The target is a DRBM domain-containing protein from leotiomyceta.

Target sequence: MPPSSPWQQRLEDVCREYSIQAPVFQIVSDRRGGRTAWSSVVQVYGRRIEARFWYDGKNLNNAKEDAAEAAYNWLSPYLQSTW

Starting minibinder sequence: PSRSERIYRLVQRFFERAERSLSSSERRRYAREASEHMRALREMLRAFEDDDDADEEDLLDDIVDFARALFAGGAGGFSFSDDDARRFKRLLRQ

Backbone model:
């Protein structure tokens, strides 16, 4: 059964594999059309990596997945290239 | 206490109740996520206070969606039913 947050899991796993600090997520809000939209930023390995999109509140975890995917896609090849 | 502070405290108590139902291994991860959600809630409430055109009913809907999201993405067996959402929204209106 697939995990409900696969990119967050992959990012955590690669941090653990290379013995670096676990990622830290921040959620960010903005009011749009009288409702709240959400995005996320993750801090990992000395970088702040932002999600690409904004999500409604029902999809807030997707904001964290978005940021995690971006971070993983940067971090995993970077670590492989420097080791 | 202000309406925003009342809302903040109600959400905080709700998250603390849910935390107490978790195993010790799940509790640490939950506490980190809940803490970030509470920080974000405070920012959302400040933005609402500064918005002269804000509709309180839309805020309450946003808060319900926000609270629900923690349990959709978090660890543990706690669920947030439609009935729970209706009860929570009723408490927020008081």
């Amino acid at each position: 059964m697939p995990p409900s947050s696969p990119w967050q899991q992959r990012l955590e796993d690669v941090c653990r594999e290379y013995s670096i600090q676990a990622p830290v997520f921040q959620i960010v809000s903005d009011r749009r059309g009288g409702r709240t939209a959400w995005s996320s930023v993750v801090q990992v390995y000395g970088r702040r990596i932002e999600a690409r999109f904004w999500y409604d509140g029902k999809n807030l975890n997707n904001a964290k997945e978005d940021a995690a995917e971006a971070a993983y896609n940067w971090l995993s090849p970077y670590l492989q290239s420097t080791w | 206490p202000s309406r925003s502070e009342r809302i903040y405290r109600l959400v905080q108590r709700f998250f603390e109740r849910a935390e107490r139902s978790l195993s010790s291994s799940e509790r640490r991860r939950y506490a980190r996520e809940a803490s970030e959600h509470m920080r974000a809630l405070r920012e959302m409430l400040r933005a609402f206070e500064d918005d002269d055109d804000a509709d309180e009913e839309d805020l309450l809907d946003d808060i319900v969606d926000f609270a629900r999201a923690l349990f959709a993405g978090g660890a543990g067996g706690f669920s947030f039913s439609d009935d729970d959402a209706r009860r929570f929204k009723r408490l927020l209106r008081q």

All structures and binding outcomes here come from computed models of the complex, and none has been measured.

Is H37A, which trims a binder histidine in helix 2 that rests on target Ile27, worth pursuing for binding?

Not for binding, which is predicted to be about the same, so the starting design remains the running best. Ala37 only grazes Ile27, while binder Phe66 picks up target Leu60. The histidine ring seems dispensable in this setting.

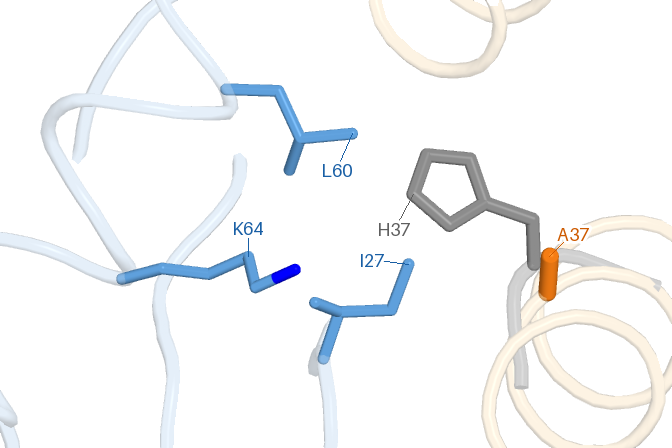
H37A beside target Ile27, Leu60 and Lys64, with the old side chain gray, the new one orange and target residues blue. Each close-up shows one of several predicted models, with close polar atoms joined by dashes; the description keeps to bonds found in a majority of the models.

What is the binding outcome of D51F, at a binder loop aspartate that forms a salt bridge with target Arg31?

A large predicted reduction, and the mutation is dropped. The candidate cannot be placed reliably on the target. Phenylalanine has no charge to offer Arg31, and the missing ion pair is a plausible cause.

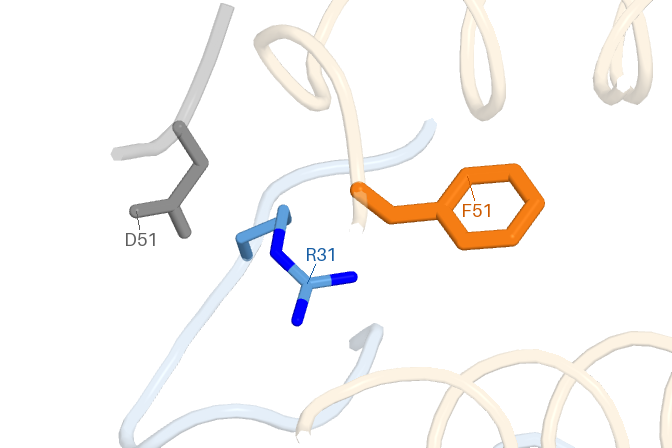
D51F laid onto the earlier design's pose, near target Arg31.

Binder Phe66 in helix 3 lies against target Trp38, Gly73 brushes target Ser5, and Asp52 and Leu91 make no lasting contact. Does D52E/F66L/G73A/L91A loosen the binder's hold?

No, the modelled hold becomes firmer, and all four mutations enter the running best. Leu66 still meets Trp38, Ala73 skims target Ser5, Gln8, Asn61 and Lys64, and the other two stay out of contact. The pose shifts: binder Arg29 hydrogen-bonds to target Gln9, and binder Arg32 reaches target Glu12 and the Pro23 backbone, though binder Glu36 and Ala40 lose some packing. The smaller leucine may let the helices settle differently, but this candidate alone cannot assign the credit.

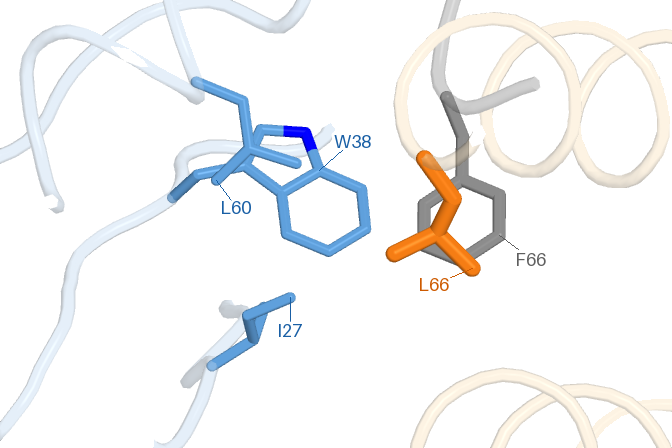
F66L with target Ile27, Trp38 and Leu60.

Binder His37 now contacts target Ile27 and Lys64, and Ala72 sits against target Asn61 while its backbone hydrogen-bonds to Ser4 and Ser5. Binder Arg39 and Gly77 just reach target Gln26 and Met1, respectively. Would you expect H37Y/R39H/A72Y/G77V to help engagement?

No, it is expected to hinder engagement severely, and it is set aside. Tyr37 lies on target Ile27, Leu60 and Lys64, and His39 still grazes Gln26, but Tyr72 and Val77 find no steady partner. Lost hydrogen bonds at binder positions 29, 32, 37 and 72 may outweigh the added packing.

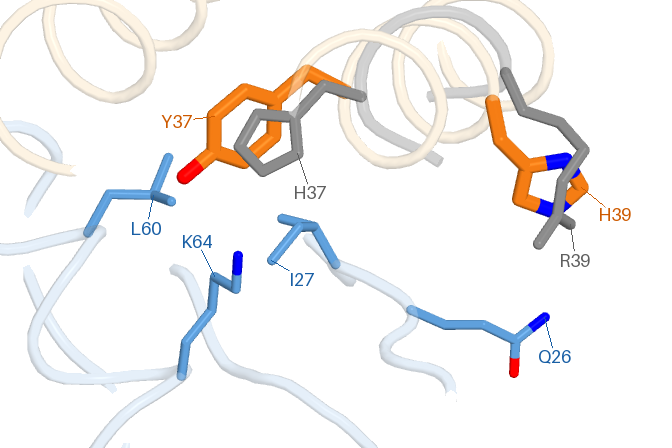
H37Y/R39H with target Gln26, Ile27, Leu60 and Lys64.

How would you summarise the binding consequence of E36K, given that binder Glu36 lies along target Phe25 and Gln26 and hydrogen-bonds to the Ile27 backbone?

Greatly reduced binding is predicted, so Glu36 stays. No dependable pose emerges. A carboxylate can accept a hydrogen bond from a backbone amide and lysine cannot, and the positive charge may also be unwelcome near target Lys64.

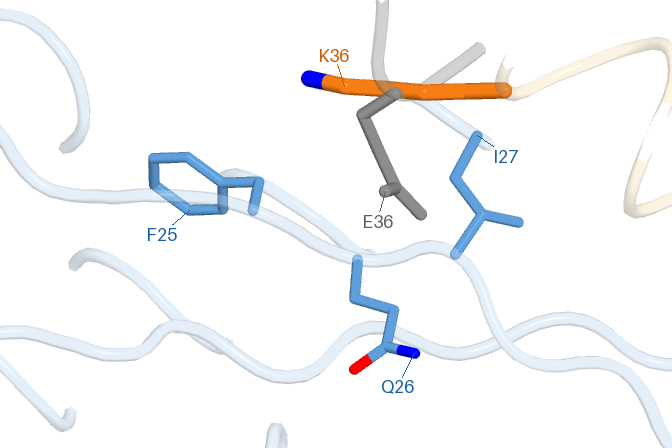
E36K with target Phe25, Gln26 and Ile27.

Would H37F/R39E/A72N/A73Q be preferred over the running best? It replaces binder His37, on target Ile27 and Lys64, and Ala72, on target Ser4, Ser5 and Asn61, along with the lightly touching Arg39 and Ala73.

No, the running best is predicted to bind far better. The candidate's placement is too uncertain to read contacts from. Larger side chains at 72 and 73 might crowd the target, but the four effects cannot be separated.

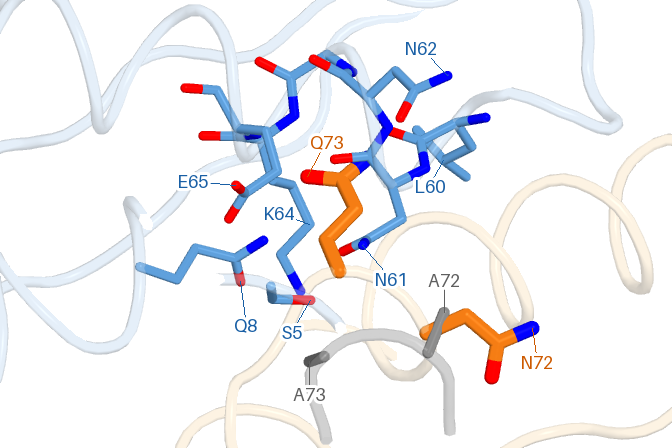
A72N/A73Q laid onto the earlier pose, with target Ser5, Gln8 and Leu60 through Glu65.

Binder Ala69 in helix 3 nestles against target Leu60 and Asn61. Is A69T worth pursuing?

No, it binds far worse in the prediction and is left behind. The model finds no convincing arrangement for the complex. Threonine branches right next to the backbone, probably adding bulk where there is room for little more than a methyl group.

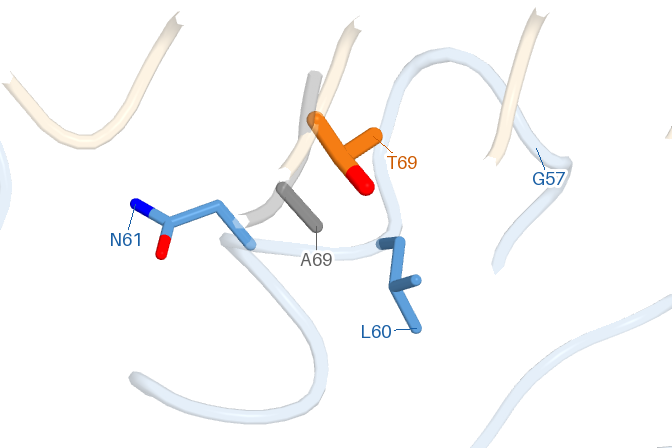
A69T with target Gly57, Leu60 and Asn61.

What happens to binding with R39P, at a binder arginine that only brushes target Gln26?

A reduction is computed, and Arg39 is kept. Pro39 has no steady contact, and the pose shifts. Salt bridges form to target Lys64 and Arg31, but the hydrogen bonds to target Gln9 and Pro23 go. Since the arginine touches so little, the likelier cause is proline disturbing helix 2.

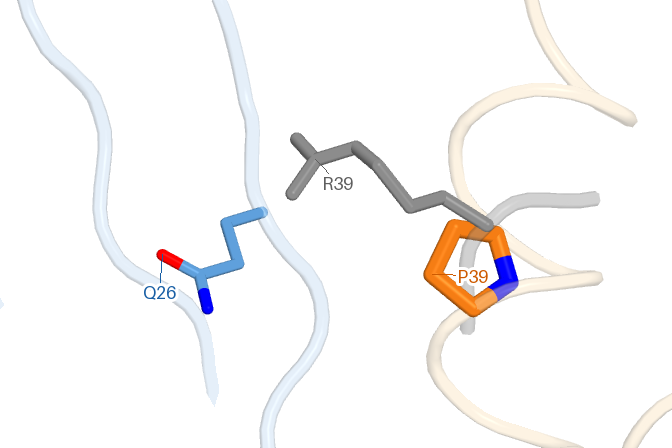
R39P beside target Gln26.

May I ask whether R29K weakens the hold, given that binder Arg29 hydrogen-bonds to target Gln9 and leans on Glu12?

Yes, the predicted hold is reduced, and the mutation is not adopted. Lys29 forms a salt bridge with Glu12, but binder Arg32 loses its links to Glu12 and Pro23, and binder Glu33 parts from target Lys64. Despite some new contacts elsewhere, charge alone seems unable to replace arginine's broad hydrogen-bonding group.

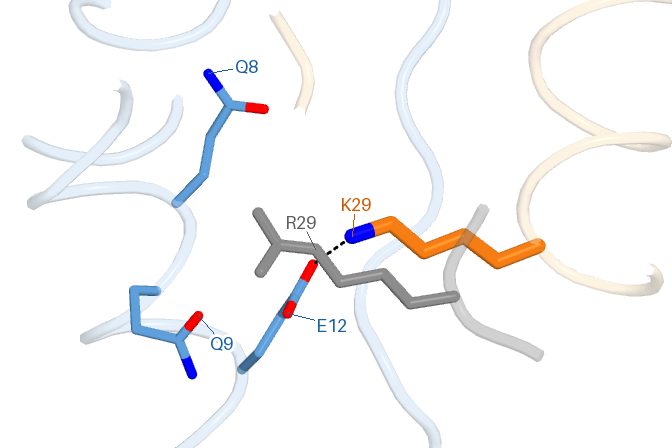
R29K with target Gln9 and Glu12.

Would you expect R29A, which cuts back the same arginine at target Gln9 and Glu12, to help the binder engage?

No, it should hinder engagement according to the model, so Arg29 stays. Ala29 makes no lasting contact, and binder Arg32 again loses Glu12 and Pro23 as the pose moves. Extra packing on target Ile27 and Trp38 apparently does not compensate. Both replacements suggest that Arg29 helps keep Arg32 in position.

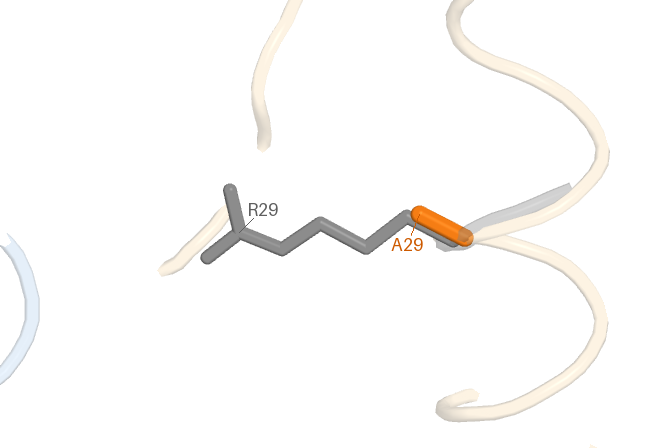
R29A with the old binder laid onto the new pose, and no target residue near enough to draw.

Binder Asp62 in helix 3 pairs with target Arg31, hydrogen-bonds to Thr36 and fits against Thr36 and Trp38. What, in short, does D62E do to binding?

Modelled binding is much reduced, and the aspartate is retained. Glu62 keeps the salt bridge and the Thr36 contacts, even adding a bond to that residue's backbone, but it leaves Trp38. Binder Arg32 and Glu36 also lose their hydrogen bonds to the target backbone. One extra methylene may be enough to strain the fit across the interface.

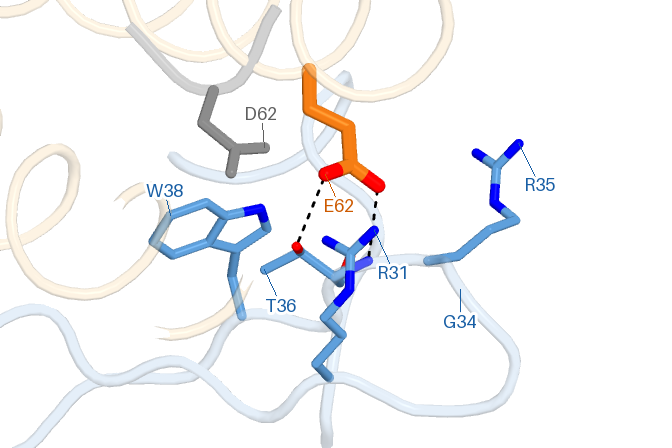
D62E with target Arg31, Thr36 and Trp38.

Would E33I/R39Q/D62V/R68Y be preferred for engaging the target? Besides Asp62 and its contacts, it replaces binder Glu33, paired with target Lys64, and Arg39 and Arg68, which graze target Gln26 and Lys58.

No, the running best is computed to bind far better. The candidate docks differently, with Val62 against target Ile27 and Lys64 and the other three new residues out of steady contact. Removing two salt bridges probably undermines the earlier pose, though no single mutation can be blamed.

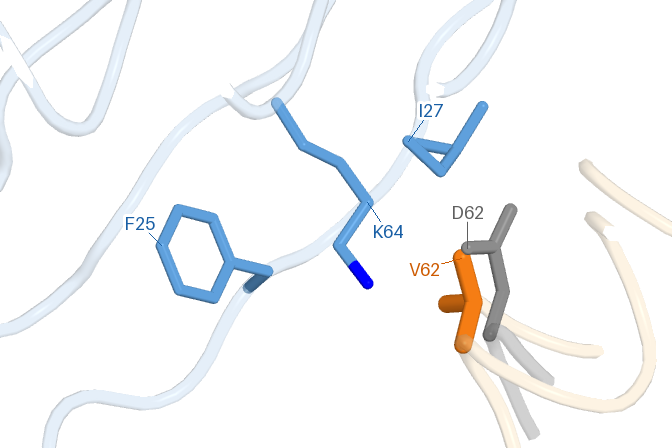
D62V with the old binder laid onto the new pose, near target Phe25, Ile27 and Lys64.

Is D62L worth pursuing by itself, placing leucine where the binder meets target Arg31, Thr36 and Trp38?

No, predicted binding is far worse, and Asp62 stays. The candidate has no trustworthy pose. Leucine branches much as aspartate does, but its side chain forms neither salt bridges nor hydrogen bonds. Taken with D62E, this suggests that the site needs both negative charge and a short reach.

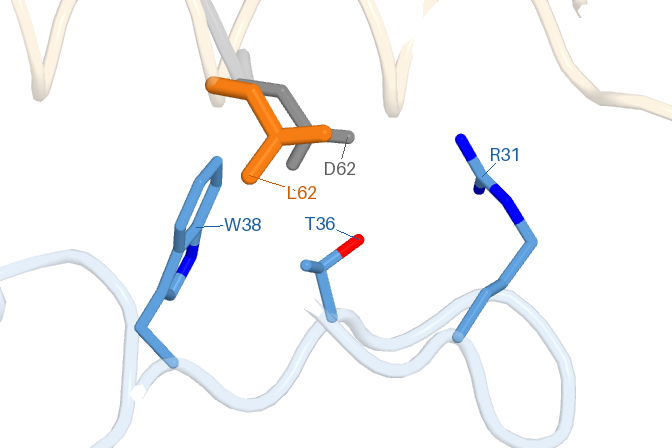
D62L laid onto the earlier pose, with target Arg31, Thr36 and Trp38.

What is the binding outcome of A47R, at a helix 2 alanine with no steady target contact in the running best?

A predicted improvement, making this the new running best. Arg47 hydrogen-bonds to target Ser29, its length apparently spanning a gap that alanine cannot. The pose shifts too: binder Arg29 pairs with target Glu12, Ala40 returns to target Ile27, and Glu36 takes over from Glu33 at target Lys64. The bonds to target Gln9 and Pro23 disappear, so they seem not to be essential.

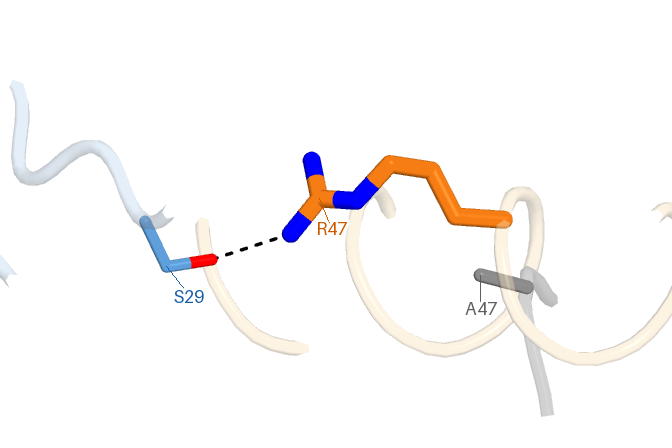
A47R beside target Ser29.

Does M44L, at a binder methionine that rests on target Trp38, reduce how well the binder holds on?

No, the hold is predicted to become firmer, and Leu44 joins the running best. It rests on the same tryptophan, while binder Glu36 loses touch with target Phe25. The contacts do not explain the gain, though the less flexible leucine may sit more steadily against the ring.

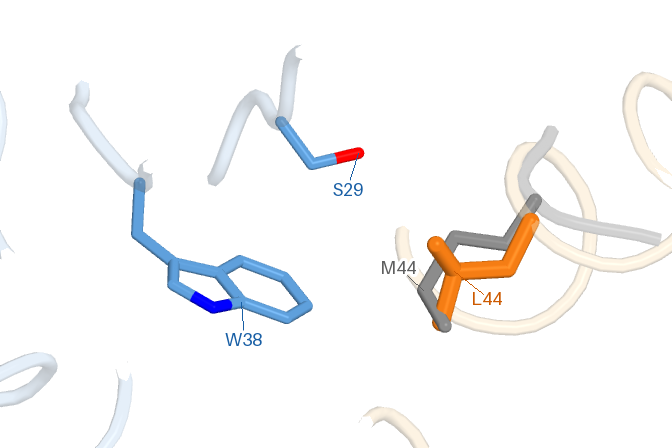
M44L with target Ser29 and Trp38.

Binder Glu36 now pairs with target Lys64, which Glu33 merely brushes. Binder Ala72 and Ala73 skim target Asn61, and Ala73 also Ser4. Would you expect E33R/E36L/A72G/A73G to help?

No, the model expects it to hinder engagement greatly, and it is discarded. Leu36 covers target Phe25, Gln26 and Ile27, and the Gly73 backbone bonds to target Ser5. However, the salt bridge is gone, Arg33 brings a like charge near Lys64, and binder Ala69 loses its backbone bond to Asn61. Charge repulsion and a helix loosened by two glycines could both contribute.

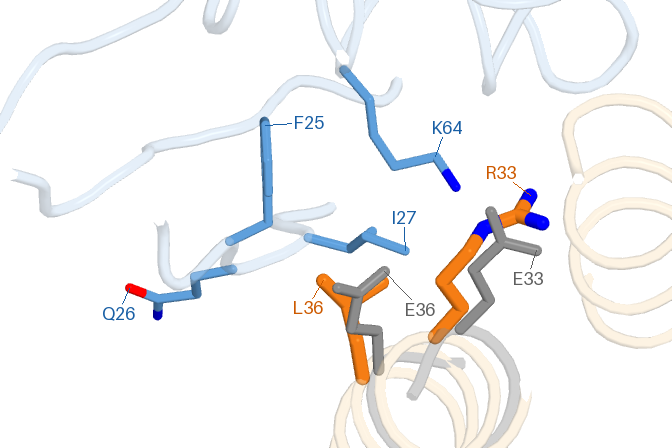
E33R/E36L with target Phe25, Gln26, Ile27 and Lys64.

How would you sum up L66F, which restores the starting residue where binder Leu66 meets target Trp38?

Sharply reduced binding is predicted, so leucine is kept. Phe66 touches both Trp38 and target Leu60, but the pose shifts. Binder Arg29 loses its salt bridge with target Glu12, and binder Asp58 gives up target Arg31 to Asp51. The larger ring probably displaces the helices, which fits the idea that F66L contributes to the earlier gain.

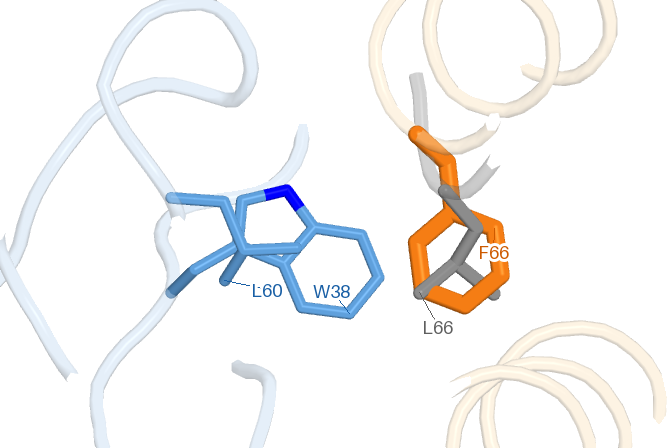
L66F with target Trp38 and Leu60.

Binder Arg32 forms a salt bridge with target Glu12. Would R32Y be preferred over the running best?

No, the running best binds far better in the model. Tyr32 settles on target Val24 in a shifted pose, and the salt bridges from binder Glu36 to target Lys64 and from binder Asp58 to target Arg31 break. The ring may draw the binder into a poorer position.

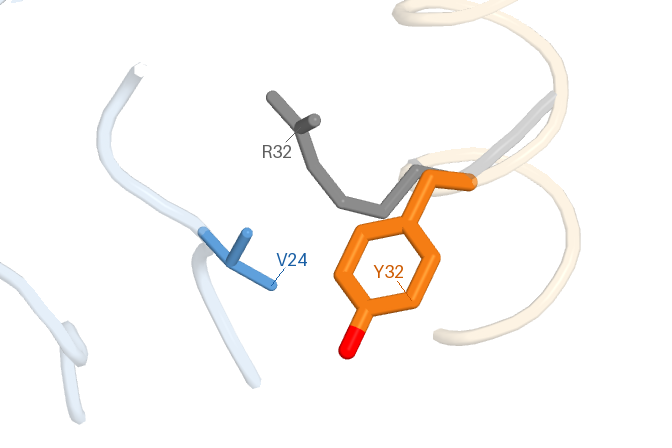
R32Y with the old binder laid onto the new pose, beside target Val24.

Is R32M, which puts a flexible, uncharged side chain in place of that same partner of target Glu12, worth pursuing?

Not for binding, which is predicted to be essentially unchanged, so Arg32 remains. Met32 has no lasting target contact. This salt bridge therefore looks dispensable, and tyrosine's penalty more likely comes from its ring and the altered pose than from the missing charge.

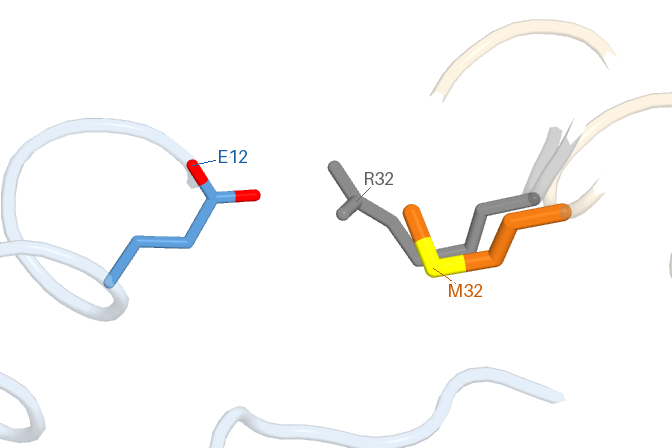
R32M beside target Glu12.

Which design comes out best overall?

It is the one carrying M44L/A47R/D52E/F66L/G73A/L91A. It is predicted to bind far better than the starting design, and its interface is modelled with confidence.

Final sequence: PSRSERIYRLVQRFFERAERSLSSSERRRYAREASEHMRALRELLRRFEDDEDADEEDLLDDIVDLARALFAAGAGGFSFSDDDARRFKRALRQ

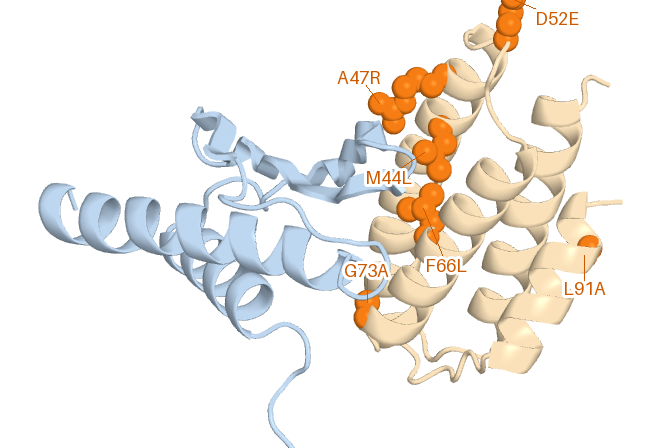
The whole final complex, with the target pale blue, the binder pale orange and side chains that differ from the start as orange spheres.

What does this target want from a binder?

The predictions favor two helices that present modestly sized side chains to the target's hydrophobic patch. Leucines at binder positions 44 and 66 meet target Trp38, Ala40 and the replaceable His37 cover target Ile27, and a small Ala69 fits against target Leu60 and Asn61.

Around that patch, they favor matched charges and hydrogen bonds. Binder Arg29 pairs with target Glu12, whereas Arg32 can give way to methionine. An acidic residue at 36 faces target Lys64, and a long arginine at 47 reaches target Ser29. Binder Asp58 and Asp62 share target Arg31, and position 62, which also bonds to target Thr36, does best with the short aspartate.

The predictions argue against aromatic rings at binder positions 32, 51 and 66, threonine at 69, proline within helix 2, positive charge at 36, and replacing Arg29 or Asp62, even with a residue of the same charge. An added local contact often comes at the price of polar links elsewhere, so each mutation is best judged across the whole interface.